How does a binder grip a surface where greasy and charged side chains sit side by side? That was the problem posed by the eukaryotic large ribosomal subunit protein eL30. Its site offered a helix bearing tyrosine and methionine among serine and glutamates, with a strand alongside. Burying the nonpolar groups meant taking water from their polar neighbours too.

The target sequence: MVATKKTKKSLESINSRLQLVMKSGKYVLGYKQTLKMIRHGKVKLVILANNCPALRKSEVEYYAMLAKTGVHHYSGNNIELGTACGKYYRVCTLAIIDPGDSDIIRNMPEQTGEK

The starting nanobody: QVQLVESGGGLVQPGGSLRLSCAASGSSFDYRITGWYRQAPGKQRELVAHIFNGVIKKYADSVKGRFTISRDNAKNTVYLQMNSLKPEDTAVYYCNEIYFKDISSIYWYGPADDSWGQGTQVTVSS

This is the structural model for those sequences.
Amino acid sequence: MVATKKTKKSLESINSRLQLVMKSGKYVLGYKQTLKMIRHGKVKLVILANNCPALRKSEVEYYAMLAKTGVHHYSGNNIELGTACGKYYRVCTLAIIDPGDSDIIRNMPEQTGEK
Amino acid sequence: QVQLVESGGGLVQPGGSLRLSCAASGSSFDYRITGWYRQAPGKQRELVAHIFNGVIKKYADSVKGRFTISRDNAKNTVYLQMNSLKPEDTAVYYCNEIYFKDISSIYWYGPADDSWGQGTQVTVSS
Repeated sequence: MVATKKTKKSLESINSRLQLVMKSGKYVLGYKQTLKMIRHGKVKLVILANNCPALRKSEVEYYAMLAKTGVHHYSGNNIELGTACGKYYRVCTLAIIDPGDSDIIRNMPEQTGEK
Repeated sequence: QVQLVESGGGLVQPGGSLRLSCAASGSSFDYRITGWYRQAPGKQRELVAHIFNGVIKKYADSVKGRFTISRDNAKNTVYLQMNSLKPEDTAVYYCNEIYFKDISSIYWYGPADDSWGQGTQVTVSS
């Protein structure tokens, strides 16, 4: 595990990696669908907008932690995250099921043998 | 390195109350699920309660309405207030954590450790 990795962040933004997920991968948008997919064990990464309501944010984080699913706190608000997803509406919560061609999940921490 | 110390157990009569403490040294409570668990003789360890970020609180059905989990950030301590205690609450109570590490802004670890402390004994009897 390399604590400093993501040194190429200035060369590739989280937004361009997310756009590639939208083109080539599988995902769901929204709080309810995200929780459903976490509970089914299908989510690889959750992304939360910086203005996600606190209770919803914490609920998603809680279940993601139990499912050993990574969580990213997006630096932008739900308008900016929606735009990054190529949508004309606000996106508060996003679940990535399959990153497709994107390296957004590359170098994920090694998981334990427990699932 | 975070260390968790359980305290507050004891002998109490049925209907009595106790408050257990889980004191943590070091890190903030953000992105940590703190849990109370209990193990009675001859039984499997079971979840009693979880607290996350001071706002998410989950309880086992057997303790709902009687036990309350809470957090004091200034003291880095999680409490389990146990009211209306019954003989079946007799057990060793343990606290433990599930947490993420921030390795990068995108990726997080799951929980790393299955080790348990010595716990604190709660005995409910006349």

All structures and binding effects here were inferred by computation, and none was observed. Numbering runs sequentially along each chain, without an antibody scheme.

Initially, the binder's CDR2 lay against the helix, while CDR1 and CDR3 reached both helix and strand. Each design was made from the best so far, which we will call the incumbent.

## Design 1: position 56

Given I56W in CDR2, the design was expected to fall short of the starting nanobody in binding. Isoleucine had rested against target S58, E59 and Y62. Tryptophan kept these, reached target L55 and hydrogen-bonded to S58, but the binder shifted and its K58 left target Y62. Accommodating the large ring probably cost more than it returned.

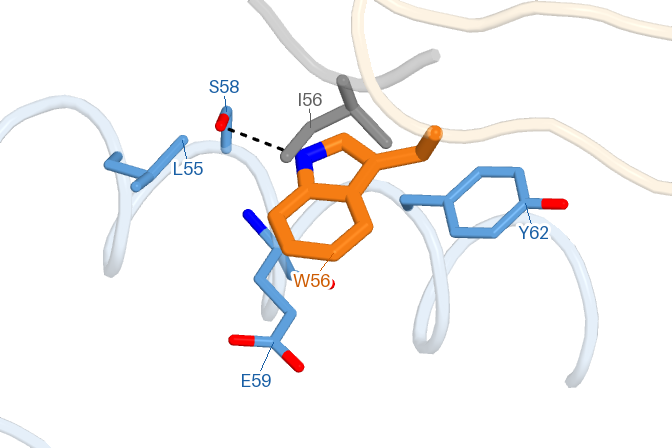
I56W beside target L55, S58, E59 and Y62, with the old side chain gray, the new one orange and target residues blue. Only one of the repeated predictions is pictured each time, with dashes for its possible hydrogen bonds; the discussion ignores those that don't recur across predictions.

## Design 2: position 31

Y31L, in CDR1, appeared to impair predicted binding severely. Tyrosine had lain against target E61 and H73, hydrogen-bonding to the histidine. With leucine, the binder could not be placed reliably. Leucine has neither a flat ring nor a hydroxyl, and this polar patch may have needed either or both.

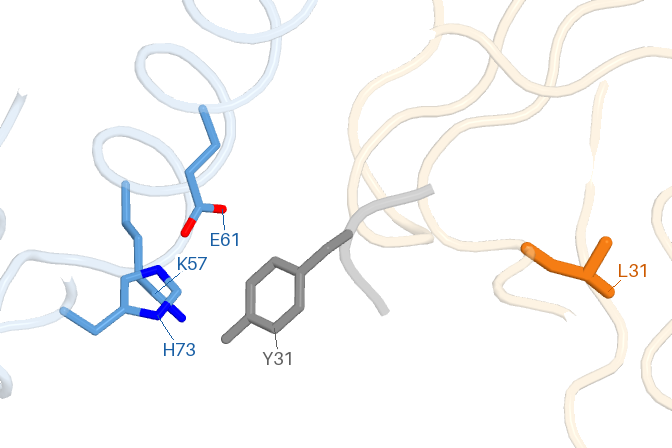
Y31L, laid onto the earlier design's pose, near target K57, E61 and H73.

## Design 3: position 105

With S105G in CDR3, the binder was predicted to hold the target more firmly. The backbone hydrogen bond to target H72 survived, needing no side chain. Nearby, binder I106 gained contact with target L45 and G70, and binder W108 with target T69. Glycine's flexibility may have let the loop settle closer. This design became the incumbent.

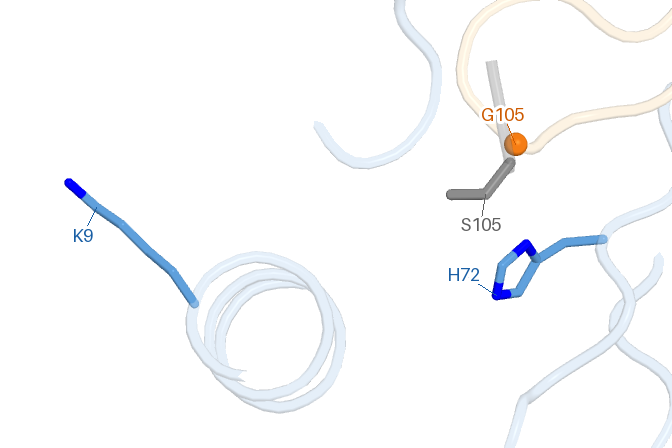
S105G with target K9 and H72.

## Design 4: positions 55 and 111

Given V55L in CDR2 and P111E in CDR3, the design was expected to bind better than the incumbent. Valine had only grazed target L55 and S58, whereas the longer leucine settled against target A54 and S58. Proline had lacked a steady partner, but glutamate formed a salt bridge with target K68. Binder K58 also paired with target E59, although some CDR3 packing was lost. Either added packing or charge pairing could explain the gain, and both changes were carried forward.

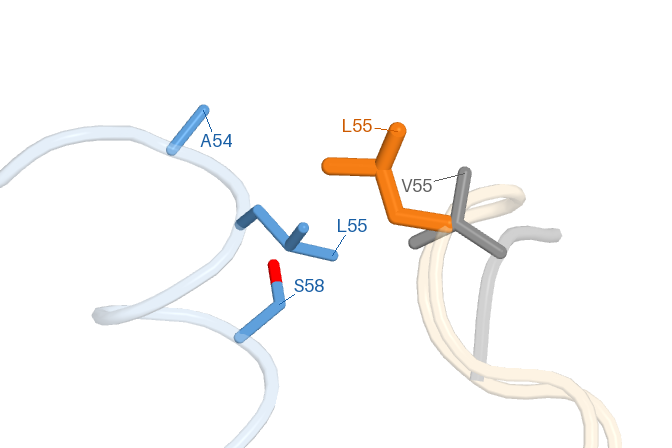
Binder V55L with target A54, L55 and S58.

## Design 5: position 33

I33L, in CDR1, appeared to weaken modelled binding greatly. Isoleucine had touched target Y62, M65 and L66; leucine lost L66, and new contacts from binder F100 to target E61 and A64 did not compensate. Notice that these side chains are isomers. This hydrophobic patch seemed sensitive to where the chain branched.

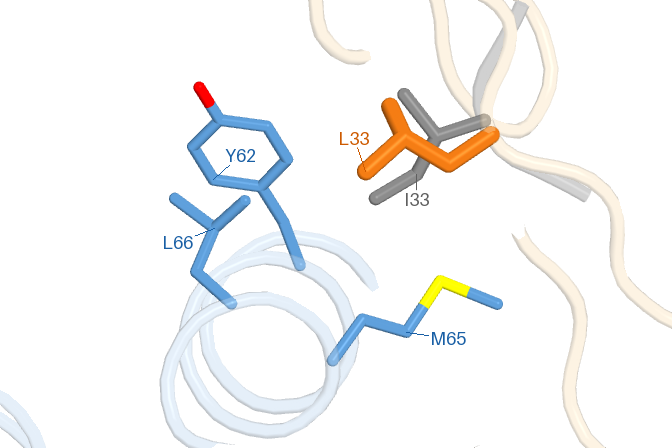
I33L with target Y62, M65 and L66.

## Design 6: positions 56, 99 and 104

With I56E in CDR2 and Y99S and S104T in CDR3, the predicted grip was far weaker, and no dependable pose emerged. Binder Y99 had only brushed target M65, and S104 had no lasting contact. I56, however, had lain against target S58, Y62 and the acidic E59. Repulsion between glutamates was a plausible cause, though the changes were not separated.

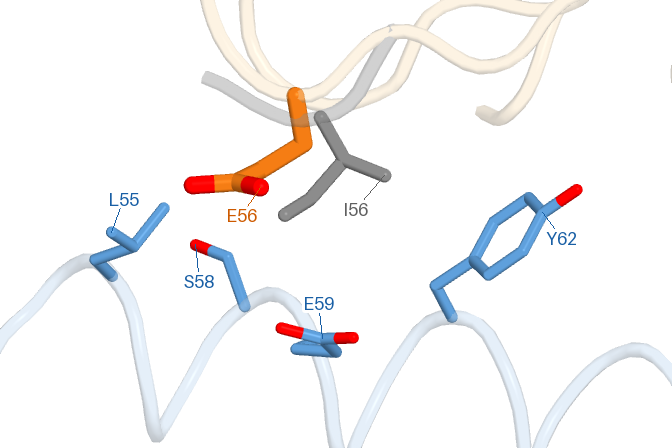
I56E, laid onto the earlier design's pose, near target L55, S58, E59 and Y62.

## Design 7: positions 33 and 107

Given I33L in CDR1 and Y107W in CDR3, binding was expected to fall below the incumbent's. Leucine again lost target L66. Tryptophan preserved tyrosine's backbone hydrogen bond to target V71 and contact with H73, and added packing against V71, while binder Y31 lost H73. Since I33L had fared badly alone, the setback could not be pinned on tryptophan.

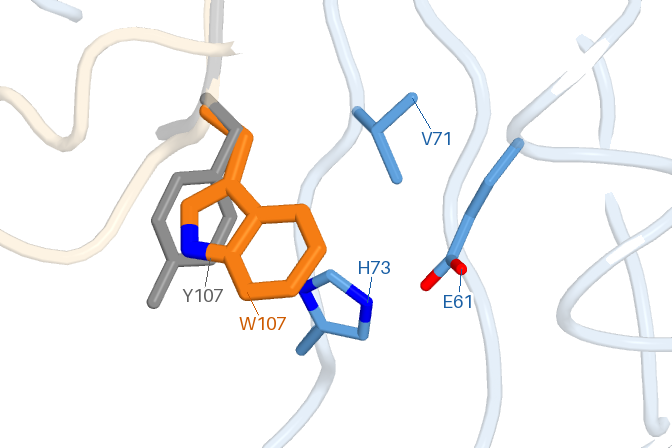
Y107W with target E61, V71 and H73.

## Design 8: positions 105, 106 and 109

G105E, I106S and Y109V, all in CDR3, appeared to impair computed binding sharply. The old residues had supplied, respectively, a backbone hydrogen bond to target H72, packing against H72 and M108, and packing against K68. No replacement held a steady contact. The binder moved, and its Y107 lost target V71 and H73. Together, the changes seemed to peel the loop off the strand.

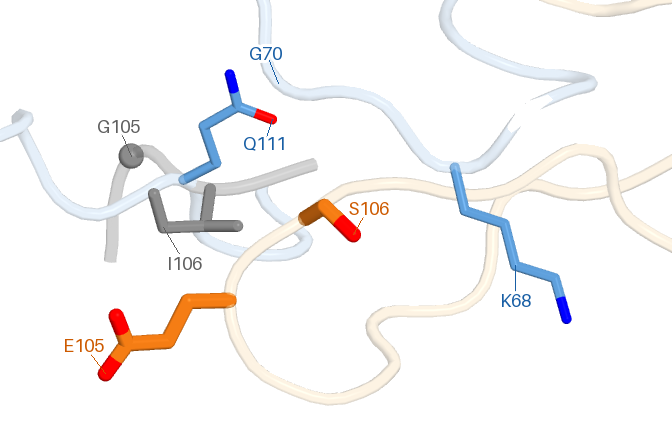
I106S and G105E, with the old binder laid onto the new pose, near target K68, G70 and Q111.

## Design 9: positions 31, 101 and 107

With Y31N in CDR1 and K101N and Y107N in CDR3, the modelled binder held on much less firmly. Both tyrosines had touched target H73, and neither asparagine did. Binder N31 scarcely reached target E61, N107 lost the backbone bond to target V71, and N101 lost a faint contact with target E114. The pose shifted too. Small polar amides were probably poor substitutes for broad aromatic faces.

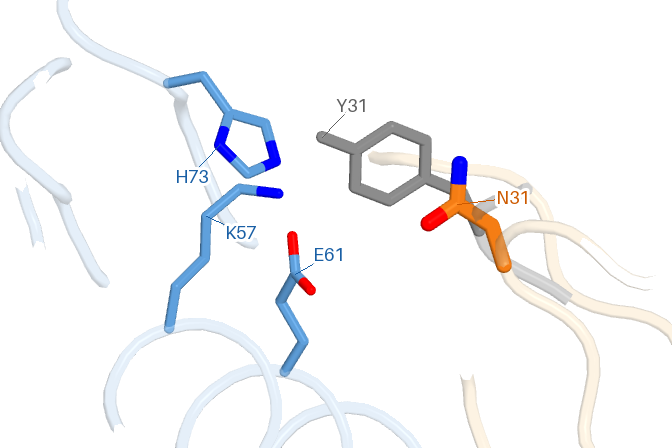
Y31N with target K57, E61 and H73.

## Design 10: position 52

Given F52Y in CDR2, the design was expected to bind about as well as the incumbent. The ring still covered target S58, E61, Y62 and M65, and its new hydroxyl bonded to E61, while binder W108 lost target G70. A new hydrogen bond may merely repay the cost of displacing water. The incumbent stayed.

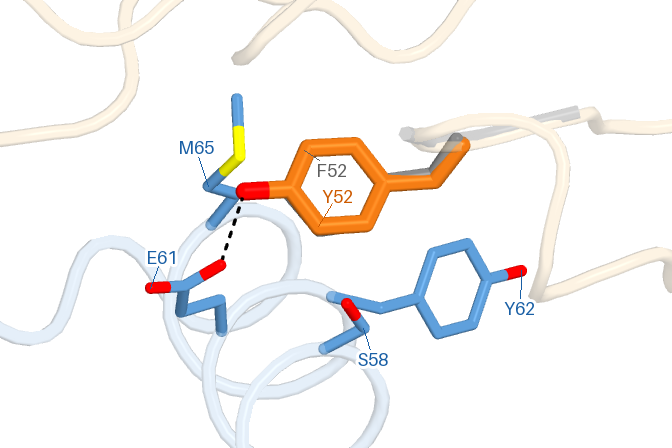
F52Y with target S58, E61, Y62 and M65.

## Design 11: positions 33, 52 and 104

I33L, F52T and S104G, one in each CDR, appeared to damage predicted binding badly. Leucine kept all of isoleucine's partners this time, and binder position 104 remained unengaged. Threonine, however, retained only target Y62 from phenylalanine's broad footprint. The binder shifted, and its L55 left target A54 and S58. Losing the ring probably contributed, though I33L was also suspect.

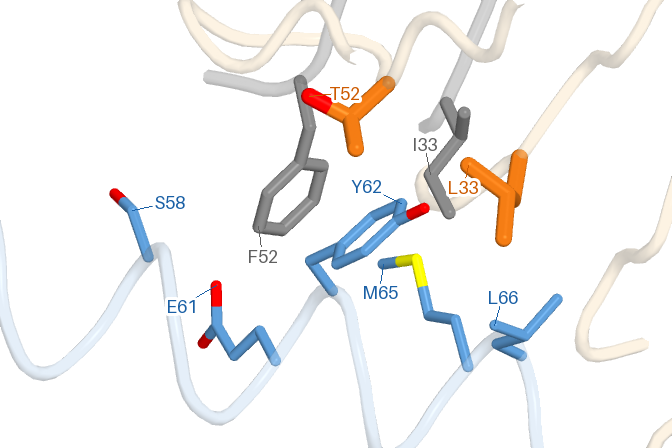
I33L and F52T with target S58, E61, Y62, M65 and L66.

## Design 12: position 55

With L55G in CDR2, the binder was predicted to hold the target far more loosely. Leucine had covered target A54 and S58, and without it no convincing placement was found. Glycine removes packing surface and frees the backbone, either of which could have unsettled this loop.

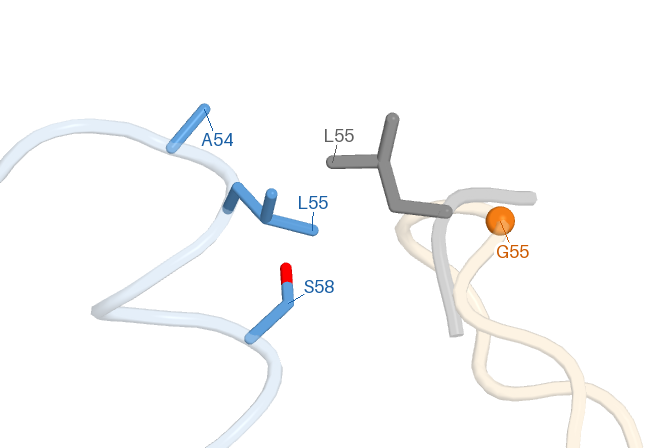
Binder L55G, laid onto the earlier design's pose, near target A54, L55 and S58.

## Design 13: positions 33 and 100

Given I33L in CDR1 and F100M in CDR3, the design was expected to trail the incumbent in binding. Leucine once more missed target L66. Phenylalanine had spanned target M65 on the helix and V71 on the strand, while methionine reached only M65. A rigid ring may bridge that gap better, but I33L obscured methionine's own effect.

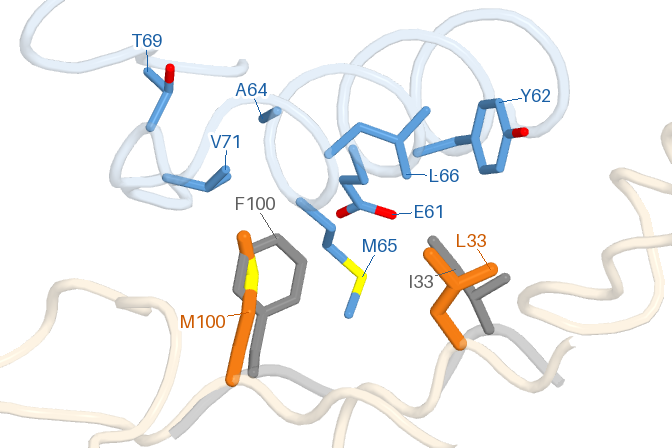
I33L and F100M with target residues including Y62, M65, L66 and V71.

## Design 14: positions 99 and 109

Y99R and Y109V, both in CDR3, appeared to reduce modelled binding. Binder Y99 had skimmed target M65 and Y109 had leaned on target K68; neither replacement found a stable partner. As the pose moved, binder Y107 traded target V71 and H73 for L45 and M108, giving up its backbone hydrogen bond. The harm may therefore have spread through the loop.

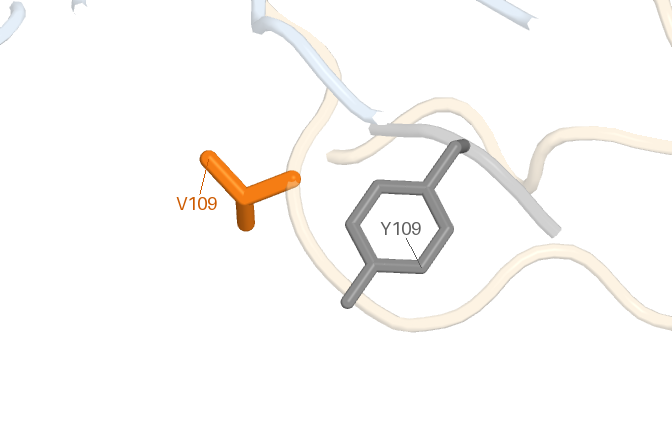
Y109V, with the old binder laid onto the new pose and no target residue close enough to draw.

## Design 15: positions 52, 56 and 109

With F52Y and I56T in CDR2 and Y109P in CDR3, the computed hold on the target was firmer. Binder Y52 kept the ring's packing and hydrogen-bonded to target E61, with a backbone bond to S58 as well. Threonine exchanged isoleucine's packing against target S58 and E59 for a hydrogen bond to S58, still touching Y62. Proline reached target M65 and T69 besides K68, and may have stiffened the loop.

Because F52Y alone had been about neutral, the gain probably required at least one of its companions. All three entered the new incumbent.

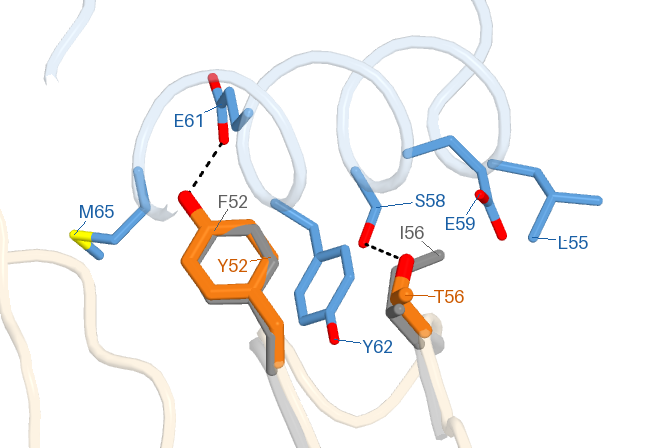
F52Y and I56T with target L55, S58, E59, E61, Y62 and M65.

## Design 16: position 52

Given Y52V in CDR2, the design was expected to bind far less well than the incumbent. Valine touched target S58 and Y62 but lost E61, M65 and tyrosine's hydrogen bonds. Binder N53 picked up a bond to target E61 without rescuing the result. Like threonine earlier, valine seemed too short to span the helix face.

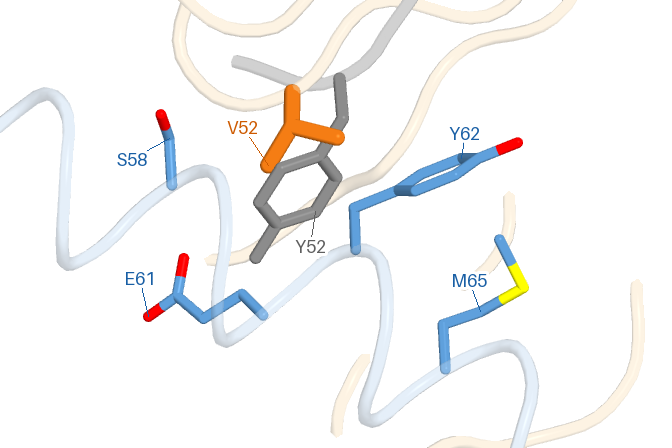
Y52V with target S58, E61, Y62 and M65.

## What the predictions favored

The best overall was design 15, carrying F52Y, V55L, I56T, S105G, Y109P and P111E. It was predicted to bind far better than the starting nanobody, through a confidently modelled interface.

Its sequence: QVQLVESGGGLVQPGGSLRLSCAASGSSFDYRITGWYRQAPGKQRELVAHIYNGLTKKYADSVKGRFTISRDNAKNTVYLQMNSLKPEDTAVYYCNEIYFKDISGIYWPGEADDSWGQGTQVTVSS

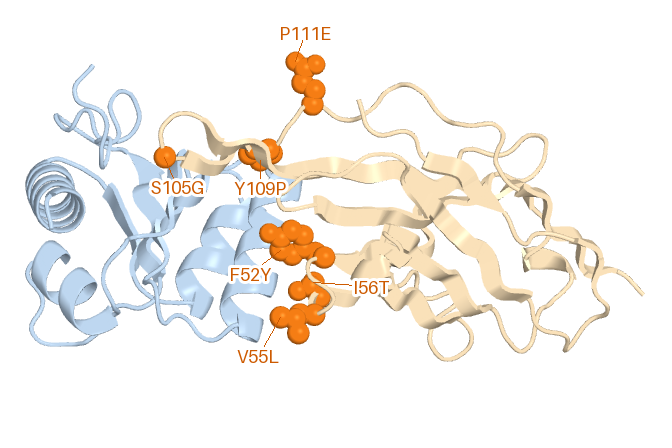
The whole final complex, with the target pale blue, the binder pale orange and side chains that differ from the start as orange spheres.

So what did this target want? Around its Y62 and M65, the predictions favored closely fitted hydrophobic surface: isoleucine at binder position 33 and an aromatic ring at 52, supported by binder H50, I98 and F100. Toward target A54, S58 and E59, the favored combination was a packing leucine at binder position 55, a hydrogen-bonding threonine at 56 and a charge-pairing lysine at 58.

Along the strand, they favored binder tyrosines at 31 and 107 against target H73, glycine at 105, hydrophobic side chains at 106 and 108, and backbone hydrogen bonds to target V71 and H72. Binder P109 and E111 arrived only alongside other changes, and E111's salt bridge was not among the final contacts.

The predictions argued against leucine at binder positions 31 or 33, a small residue at 52, glycine at 55, and tryptophan or probably glutamate at 56. They also consistently disfavored combinations that broke CDR3's backbone hold on the strand.